The target is arsenate reductase from Cytophaga.

Target sequence: MPNITLFGIKNCDTMQKAFHWLDSKHIAYTFHDFKKGNLTQEDVSFWLKDLTIEEVINKKGTTWKKLSEDEKNAVSNENAAIELILKNPSLVKRPLVQMGKKHVVGFNPEQWDILFS

Starting nanobody, numbered sequentially along the chain: QVQLVESGGGLVQAGGSLRLSCAASGSISDYVANGWYRQAPGKQRELVAAILYFGTTNYADSVKGRFTLSRDNAKNTVYLQMNSLKPEDTAVYYCNVVGQKIYWGQGTQVTVSS

Co-folded model of the target and the binder:
């Protein structure tokens, strides 16, 4: 089983549910906290080899709502989306789960039962 | 959006063999898992066999040594070779793929007569 990395923000309810789920199943993981670690262009570029921009960006939160229409429209360009994410890591849906070259986004116990059990 | 089409089910005598196919409308290499599940009348859907993107294949204990899961990425198709079939294997067999969502096929009936 490849290493599992969770990207997100520690103090999020969904992240806490994800941590507890993984811990209860004795599944090892690395946590990349957006507040503690610098998210790099390499990190985001690697995600986008597997995920679409729409799969990564949370358009329901206040960070997205505060963007200008020009910024929102520019996000369809990958380079612009990477730059926007690096400036605003809270745009990233969480948890973003990295499993080698593959990723899933969000905490879904039914899906996770298939993947990790 | 992914569409899955199962085929290869049918009626077979105990001890016989069937090969199930699951053709995906998209590239199966894009998913993190592919598998076969089955549901007998009045029972919950259960795992038969699944392959994870990192190459591990999991089989239910009841089918180990009799069933073989394989993949043809070029044809976007997952196969389940079922040998030494038993009446207990009678069920509707569903394939799935797991990406950001879980996608299920419509199912194919397998009936094993004694």
């Amino acid at each position: 089983m490849p290493n599992i990395t969770l990207f997100g923000i520690k103090n999020c309810d969904t992240m806490q549910k994800a941590f507890h789920w993984l811990d209860s199943k004795h599944i090892a993981y690395t946590f990349h906290d957006f507040k503690k670690g610098n998210l790099t262009q390499e990190d985001v570029s690697f995600w986008l080899k597997d995920l679409t921009i729409e799969e990564v960006i949370n358009k329901k939160g206040t960070t997205w709502k505060k963007l200008s229409e020009d910024e929102k429209n520019a996000v369809s360009n990958e380079n612009a989306a990477i730059e926007l994410i690096l400036k605003n890591p809270s745009l990233v849906k969480r948890p973003l789960v990295q499993m080698g070259k593959k990723h899933v986004v969000g905490f879904n116990p039914e899906q996770w039962d298939i993947l990790f059990s | 959006q992914v569409q899955l089409v199962e085929s290869g089910g049918g009626l077979v005598q105990a001890g016989g063999s069937l090969r199930l196919s699951c053709a995906a409308s998209g590239s199966i290499s894009d998913y993190v898992a592919n598998g076969w599940y089955r549901q007998a009348p009045g029972k919950q859907r259960e795992l038969v066999a699944a392959i994870l993107y990192f190459g591990t294949t999991n089989y239910a204990d009841s089918v180990k040594g009799r069933f073989t899961l394989s993949r043809d990425n070029a044809k976007n198709t997952v196969y389940l070779q079922m040998n030494s079939l038993k009446p207990e294997d009678t069920a509707v067999y569903y394939c799935n793929v797991v990406g950001q969502k879980i996608y299920w096929g419509q199912g194919t009936q397998v009936t094993v007569s004694s």

All structures here are computed, and each reported effect on binding is a prediction drawn from the modelled interface, not a measurement.

## Design 1: I102V

For I102V, the predicted result is poorer binding than the starting nanobody, which serves as the first template (the best design so far). In CDR3, the shorter valine still rests against target E110, Q111 and I114, but the backbone hydrogen bond from binder S29 to target K102 disappears. The local contacts do not explain the decline, and the template is unchanged.

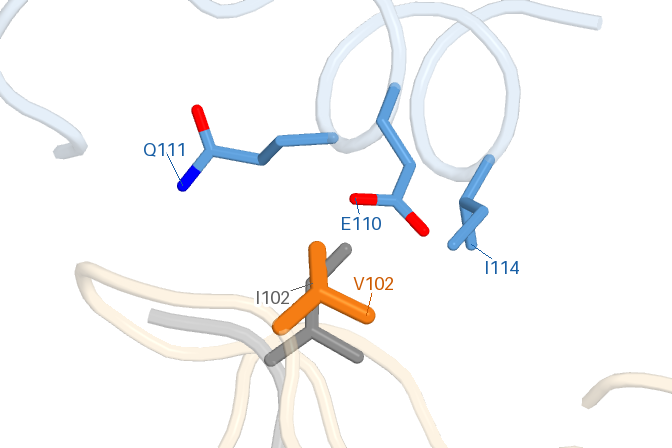
I102V beside target E110, Q111 and I114, with the old side chain in gray, the new one in orange and target residues in blue. Throughout, dashed lines are the polar contacts of just the one model drawn; the text goes by what most predictions agree on, which may be fewer bonds.

## Design 2: D30E, F54L

Together, D30E and F54L render the binder less sticky toward the target in the model. CDR1 position 30 only grazes target K102 with either acid. In CDR2, F54 lies against target M1 and P2, whereas leucine reaches only P2. Binder V32 also loses target V104, and binder V98 loses target Q111. This thinner packing may explain the decline, and neither substitution is kept.

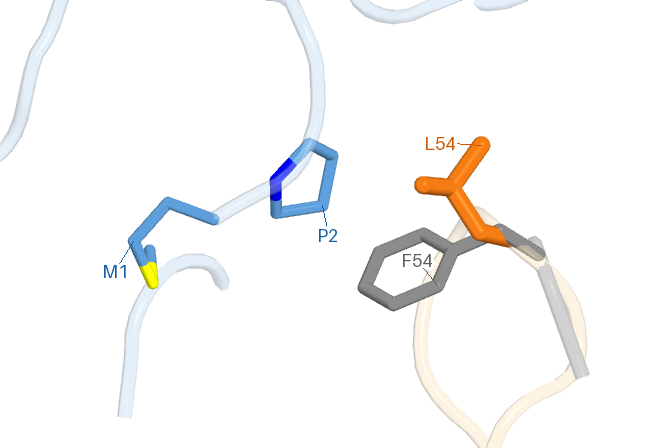
F54L with target M1 and P2.

## Design 3: Y31D, N58R

The sequence containing Y31D and N58R is predicted to bind much more loosely. In the template, Y31 of CDR1 just brushes target K102, and N58 of CDR2 just brushes target S117. The variant cannot be placed reliably on the target, a result these marginal contacts do not explain. Both substitutions are dropped.

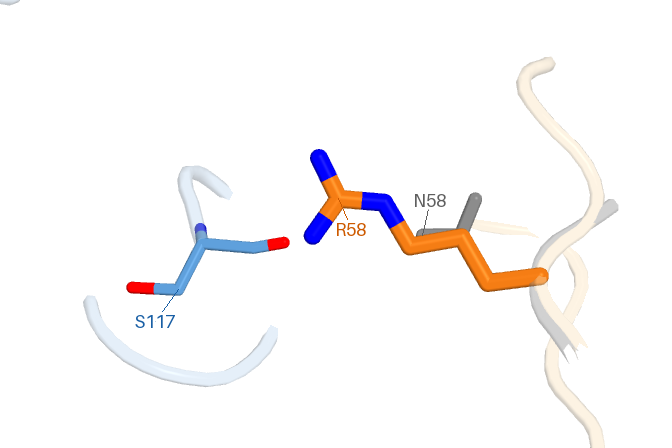
N58R near target S117, with the variant overlaid on the template's pose.

## Design 4: F54D, N58G

In silico, F54D with N58G should raise affinity. D54 keeps the phenylalanine's contact with target P2 but not M1, and G58 gives up a faint contact with target S117. Binder L52 now settles against target M1, M99 and L115, although binder V32 loses target V104. The smaller side chains may let CDR2 sit closer to this nonpolar patch, but their contributions cannot be separated. This design becomes the template.

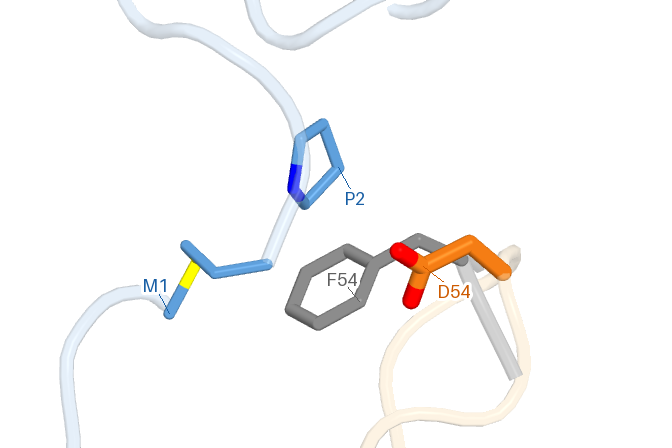
F54D with target M1 and P2.

## Design 5: S29Y, A33M, L52V

Introduced into the template, S29Y, A33M and L52V produce a large predicted loss in binding. In CDR1, S29 lies at the fringe of target K102, and A33 at the fringe of target I114 and L115. No dependable pose emerges for the variant. Valine may be too short to replace L52 against target M1, M99 and L115, or the larger CDR1 residues may crowd the interface. None is retained.

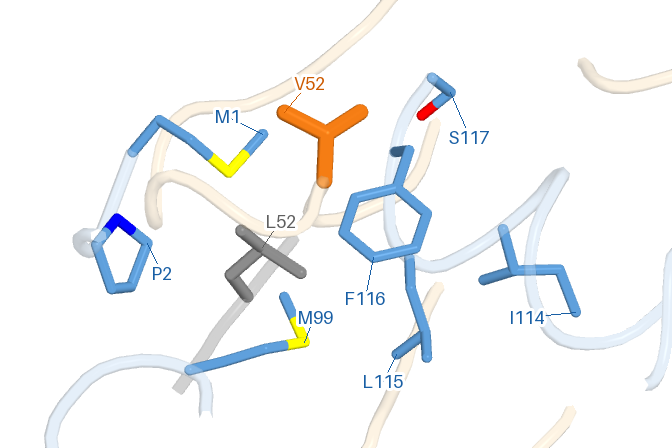
L52V overlaid on the template's pose, among target residues including M1, M99 and L115.

## Design 6: A33L, A50V, V98W

The prediction for A33L, A50V and V98W is far poorer binding. Binder V98, in CDR3, fits against target Q111, I114 and L115, while binder A33 and A50 (CDR2) lightly touch the same C-terminal stretch. All three replacements add bulk, and the model finds no convincing complex. Overfilling the space beside this target helix is a plausible cause. The template stands.

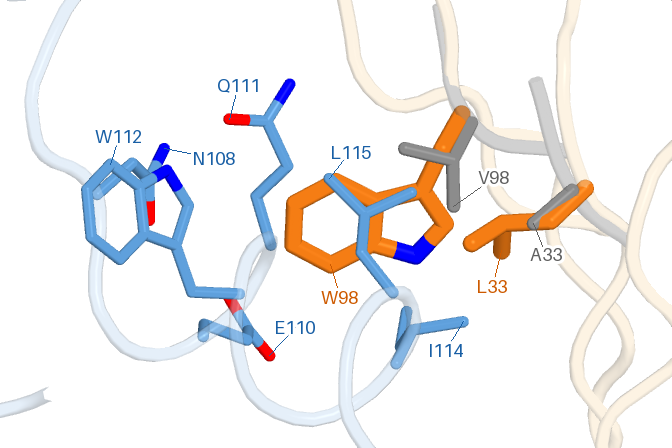
V98W and A33L overlaid on the template's pose, near target Q111, I114 and L115.

## Design 7: V32L, Y53D, V98Q

V32L, Y53D and V98Q are predicted to leave the binder much less sticky. In the template, V32 of CDR1 contacts target K102 and L115. Y53 of CDR2 lies across target P2, M99, K101 and K102 and hydrogen bonds to the backbone of M99 and K101. The variant's placement is uncertain. Aspartate probably cannot cover the tyrosine's footprint, and Q98 would bring a polar amide to target I114 and L115. The set is discarded.

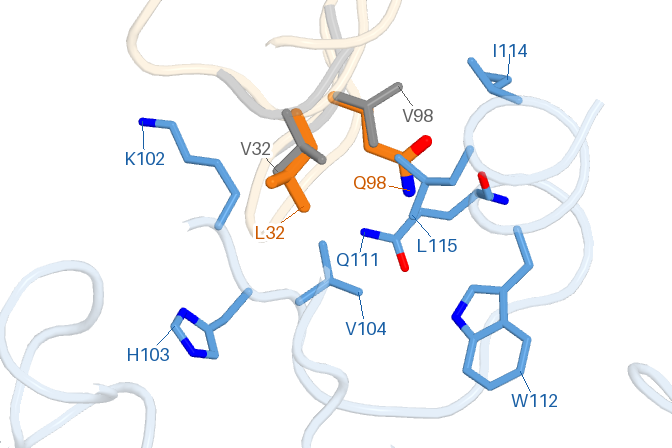
V98Q and V32L overlaid on the template's pose, near target K102, Q111, I114 and L115.

## Design 8: Y53L, T56I, V98Q

The sequence carrying Y53L, T56I and V98Q is expected to bind far more loosely. Binder T56, in CDR2, touches target M1 and hydrogen bonds to its backbone. Replacing T56 and Y53 with aliphatic residues removes two hydroxyls, while Q98 again puts a polar group at a nonpolar site. Any of these could explain why no reliable pose is found, and none is carried forward.

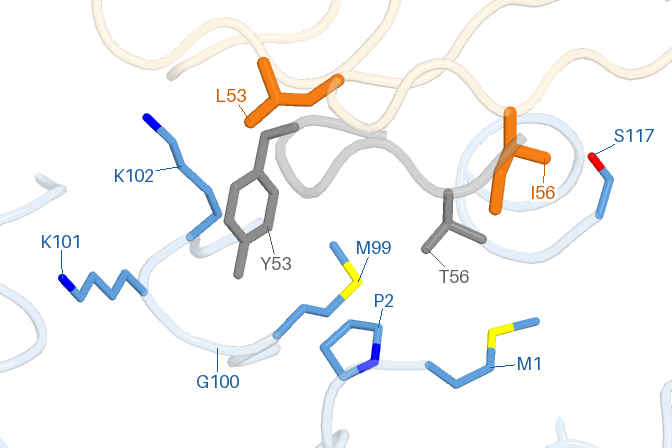
Y53L and T56I near target M1, P2, M99, K101 and K102.

## Design 9: I102V

On the current template, I102V should sharply lower computed affinity. Valine keeps target Q111 and I114 but loses E110, which instead hydrogen bonds to binder framework residue W104. In CDR2, L52 loses target M99 and T56 loses its bond to the target M1 backbone. One missing methyl group may shift how the whole binder sits, since the effects reach another loop. Isoleucine stays in the template.

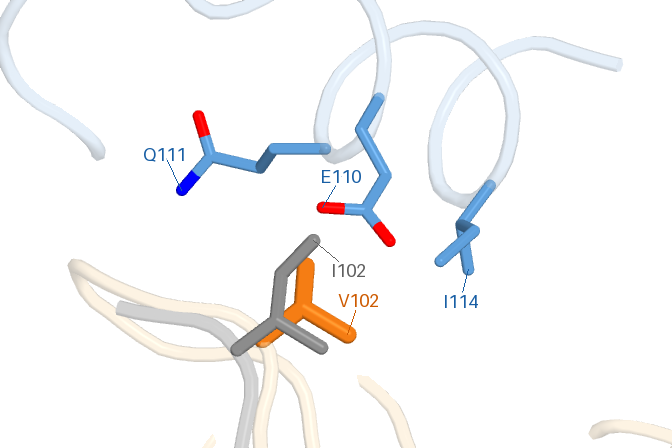
I102V with target E110, Q111 and I114.

## Design 10: D54G, G99S

Adding D54G and G99S to the template produces a large loss in modelled binding. G54 no longer contacts target P2, while S99 in CDR3 preserves the glycine's backbone hydrogen bond to target Q111. Binder D30 and V32 lose their contacts with target K102, and binder L52 loses target M99. Greater flexibility in CDR2 or less in CDR3 could be responsible. Neither substitution is adopted.

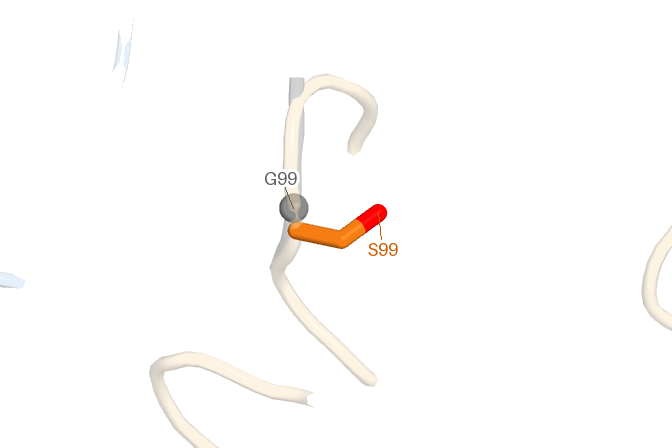
G99S, with no target residue close enough to be drawn.

## Design 11: Y31W, L52D, Y53S

For Y31W, L52D and Y53S, the predicted outcome is much poorer binding, and no credible pose is obtained. Y31 is peripheral, but L52 and Y53 supply much of the CDR2 interface. Aspartate would place a charge against target M1, M99 and L115, and serine would remove the ring that spans target P2, M99 and K102. Both are likely to be costly. The template is retained.

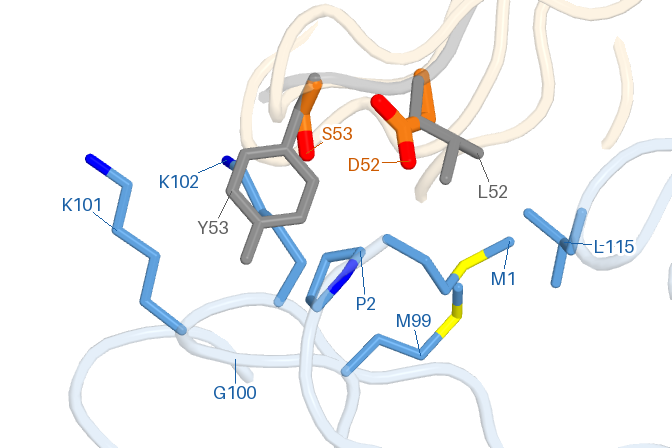
Y53S and L52D overlaid on the template's pose, near target M1, P2, M99, K102 and L115.

## Design 12: L52Y

L52Y renders the binder stickier toward the target in the model. Tyrosine keeps the leucine's contacts with target M1 and M99, adds P2, and exchanges packing on L115 for a hydrogen bond to its backbone. Binder framework residues Y37 and L47 engage target S117, by a hydrogen bond and packing respectively, and binder Q100 now leans on target V105. Links to target K102, H103 and Q111 from binder D30, Q100 and V98, respectively, are lost.

The site appears to suit a ring that covers the methionines while offering a hydroxyl to nearby backbone. This design becomes the template.

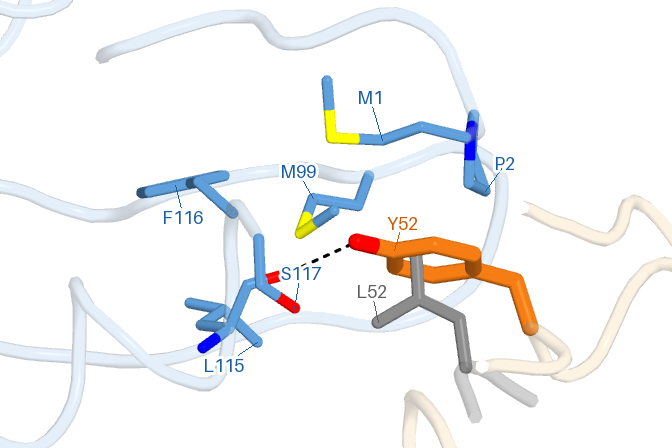
L52Y among target M1, P2, M99, L115 and S117.

## Design 13: D54V, K101F, I102V

The sequence containing D54V, K101F and I102V is predicted to bind much more loosely. In the template, D54 contacts target P2, binder K101 in CDR3 skims target Q111, and I102 rests on target Q111 and I114. The variant trades two charged residues for hydrophobic ones and has no well-defined pose, so the cause cannot be traced to one position. It is set aside.

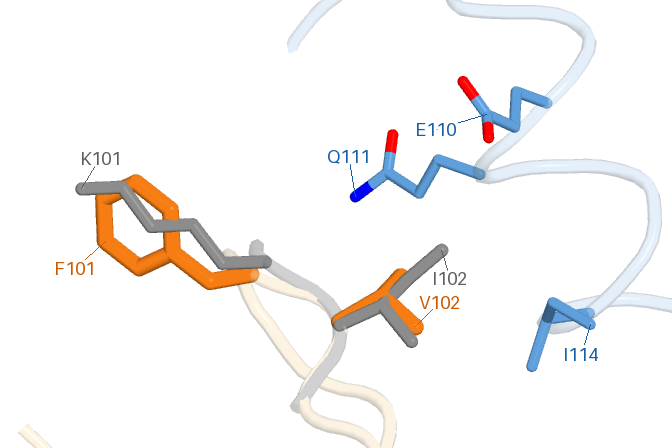
I102V and K101F overlaid on the template's pose, near target E110, Q111 and I114.

## Design 14: Y52L, Y53S, V98H

In silico, Y52L, Y53S and V98H should greatly lower affinity. The variant lacks both CDR2 tyrosines, which cover target P2 and M99 and hydrogen bond to the backbone of target M99, K101 and L115. It also brings a larger, polar histidine to target I114 and L115. These changes probably explain why the model cannot settle on a complex. None is kept.

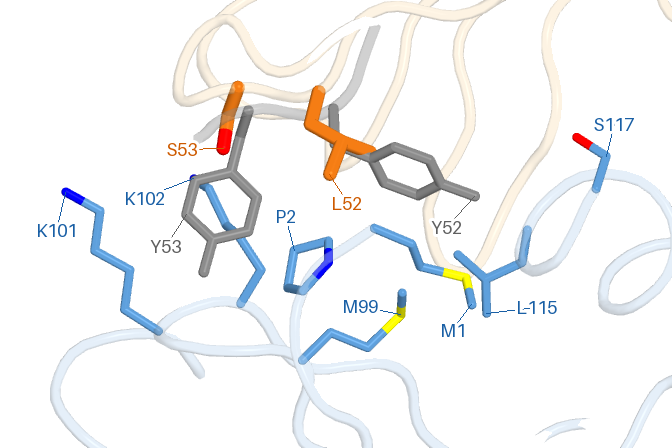
Y52L and Y53S overlaid on the template's pose, near target M1, P2, M99, K101 and L115.

## Design 15: D30Y, Y53E

Introduced into the template, D30Y and Y53E produce a large predicted loss in binding. Whereas D30 hardly reaches target K102, Y30 packs against target D50 and K102 and hydrogen bonds to target D50 and the H103 backbone. E53, however, keeps only target K102, giving up the tyrosine's other packing and both backbone bonds. Among other shifts, binder S29 and L47 lose their contacts. The loss at position 53 seems to outweigh the new CDR1 interactions, and the template stands.

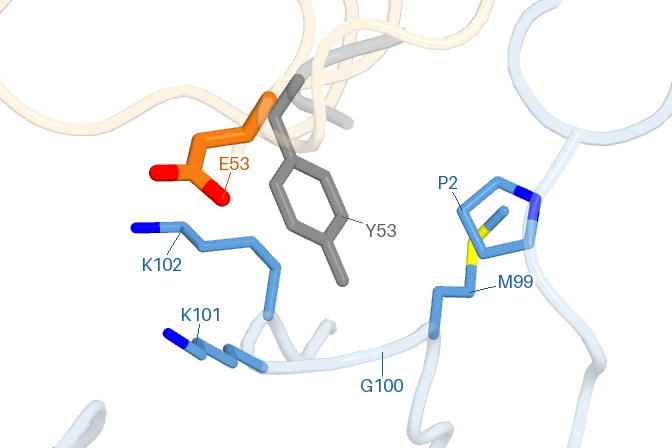
Y53E with target P2, M99, K101 and K102.

## Design 16: Y52R, D54L, G99D

The computed result of Y52R, D54L and G99D is far poorer binding. R52 hydrogen bonds to the target S117 backbone but loses the tyrosine's packing on target M1, P2 and M99 and its bond to L115. L54 still touches target P2, and D99 keeps the backbone bond to target Q111. Binder Y37 loses target I114 and S117, although some CDR1 and CDR3 contacts return. Arginine appears poorly suited to the methionine patch, but is not tested alone. The set is dropped.

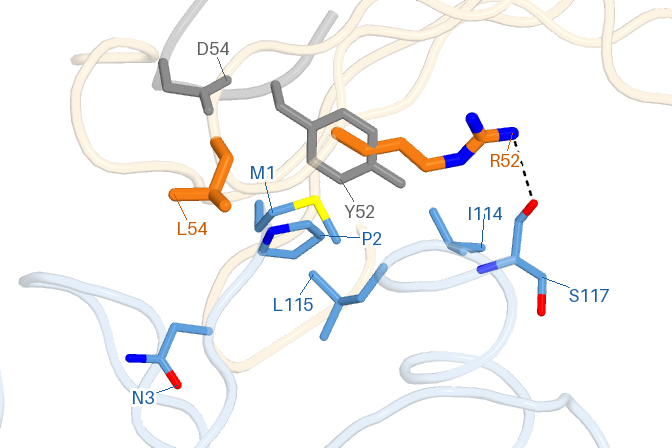
Y52R and D54L near target M1, P2, L115 and S117, with the template overlaid on the variant's pose.

## Design 17: D30L, G99R

D30L and G99R are predicted to make the binder less sticky. Position 30 remains at the edge of target K102. R99 retains the backbone bond to target Q111 and adds salt bridges to target D50 and E55, plus a hydrogen bond to the D50 backbone. Binder Q100 shifts from target V105 to V104. The contacts do not explain the decline, though exposed salt bridges often repay little of their desolvation cost. The template is unchanged.

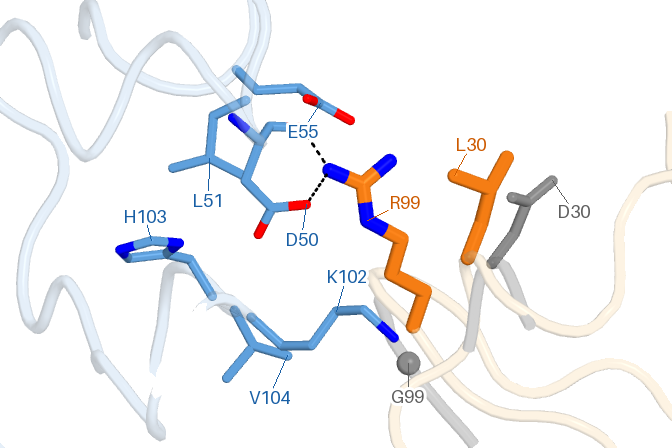
G99R and D30L near target D50, E55, K102 and V104.

## Design 18: N34V, G58N, I102V

The sequence containing N34V, G58N and I102V is predicted to bind more tightly. CDR1 position 34 makes no stable target contact with either residue, and V102 keeps the isoleucine's contacts with target Q111 and I114. Unlike the glycine, the restored N58 hydrogen bonds to the target S117 backbone, as binder Y52 now also does. These bonds may account for the gain, but no substitution is isolated, and I102V alone was unfavorable on both earlier templates. All three are kept.

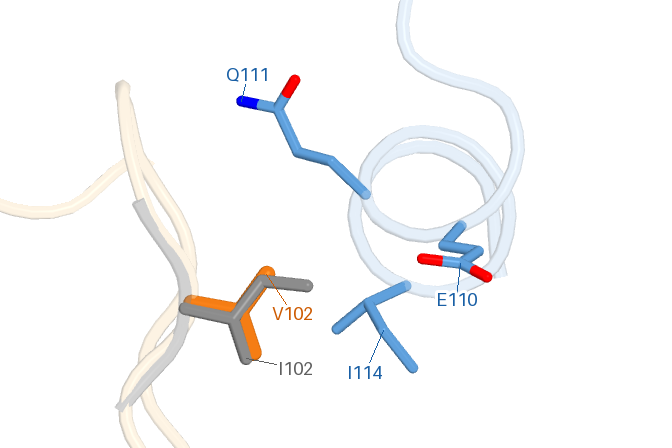
I102V beside target E110, Q111 and I114.

## Final design

Design 18 is the best overall. It differs from the start by N34V, L52Y, F54D and I102V, and is predicted to bind far better, with a confidently modelled interface.

Final sequence: QVQLVESGGGLVQAGGSLRLSCAASGSISDYVAVGWYRQAPGKQRELVAAIYYDGTTNYADSVKGRFTLSRDNAKNTVYLQMNSLKPEDTAVYYCNVVGQKVYWGQGTQVTVSS

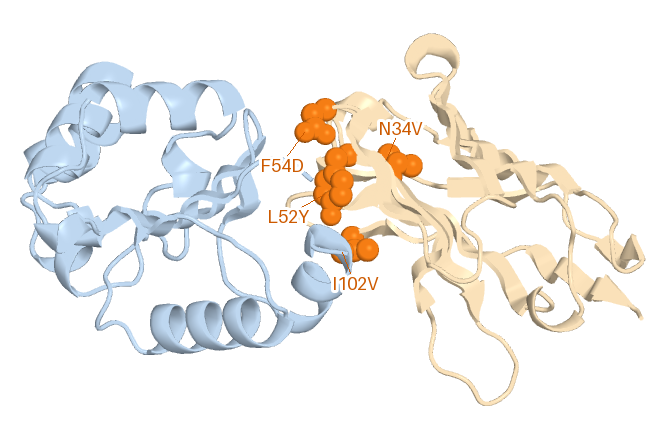
The final complex, with the target in pale blue, the binder in pale orange and side chains that differ from the start as orange spheres.

## What the predictions favor

The predictions favor tyrosines at binder positions 52 and 53, covering the patch around target M1, P2 and M99 and hydrogen bonding to exposed backbone. Y52 has the clearest support, from a single substitution. Every design replacing Y53 fares much worse, though always alongside other changes. Small polar residues complete CDR2: D54 against target P2, T56 bonded to the target M1 backbone and N58 to that of target S117, which framework Y37 and L47 also engage.

Compact nonpolar side chains are favored around the target's C-terminal helix, with binder V32 on L115, V98 on I114 and L115, and isoleucine or valine at position 102, depending on the background. Binder G99 and Q100 add hydrogen bonds to target Q111 and the V105 backbone.

The combined substitutions argue against charge at positions 52 and 53, bulk at 33, large or polar residues at 98, and replacing G99. New hydrogen bonds or salt bridges toward target D50 and E55 do not come with better predicted binding, so the models favor preserving the CDR2 and helix contacts over extending the interface there.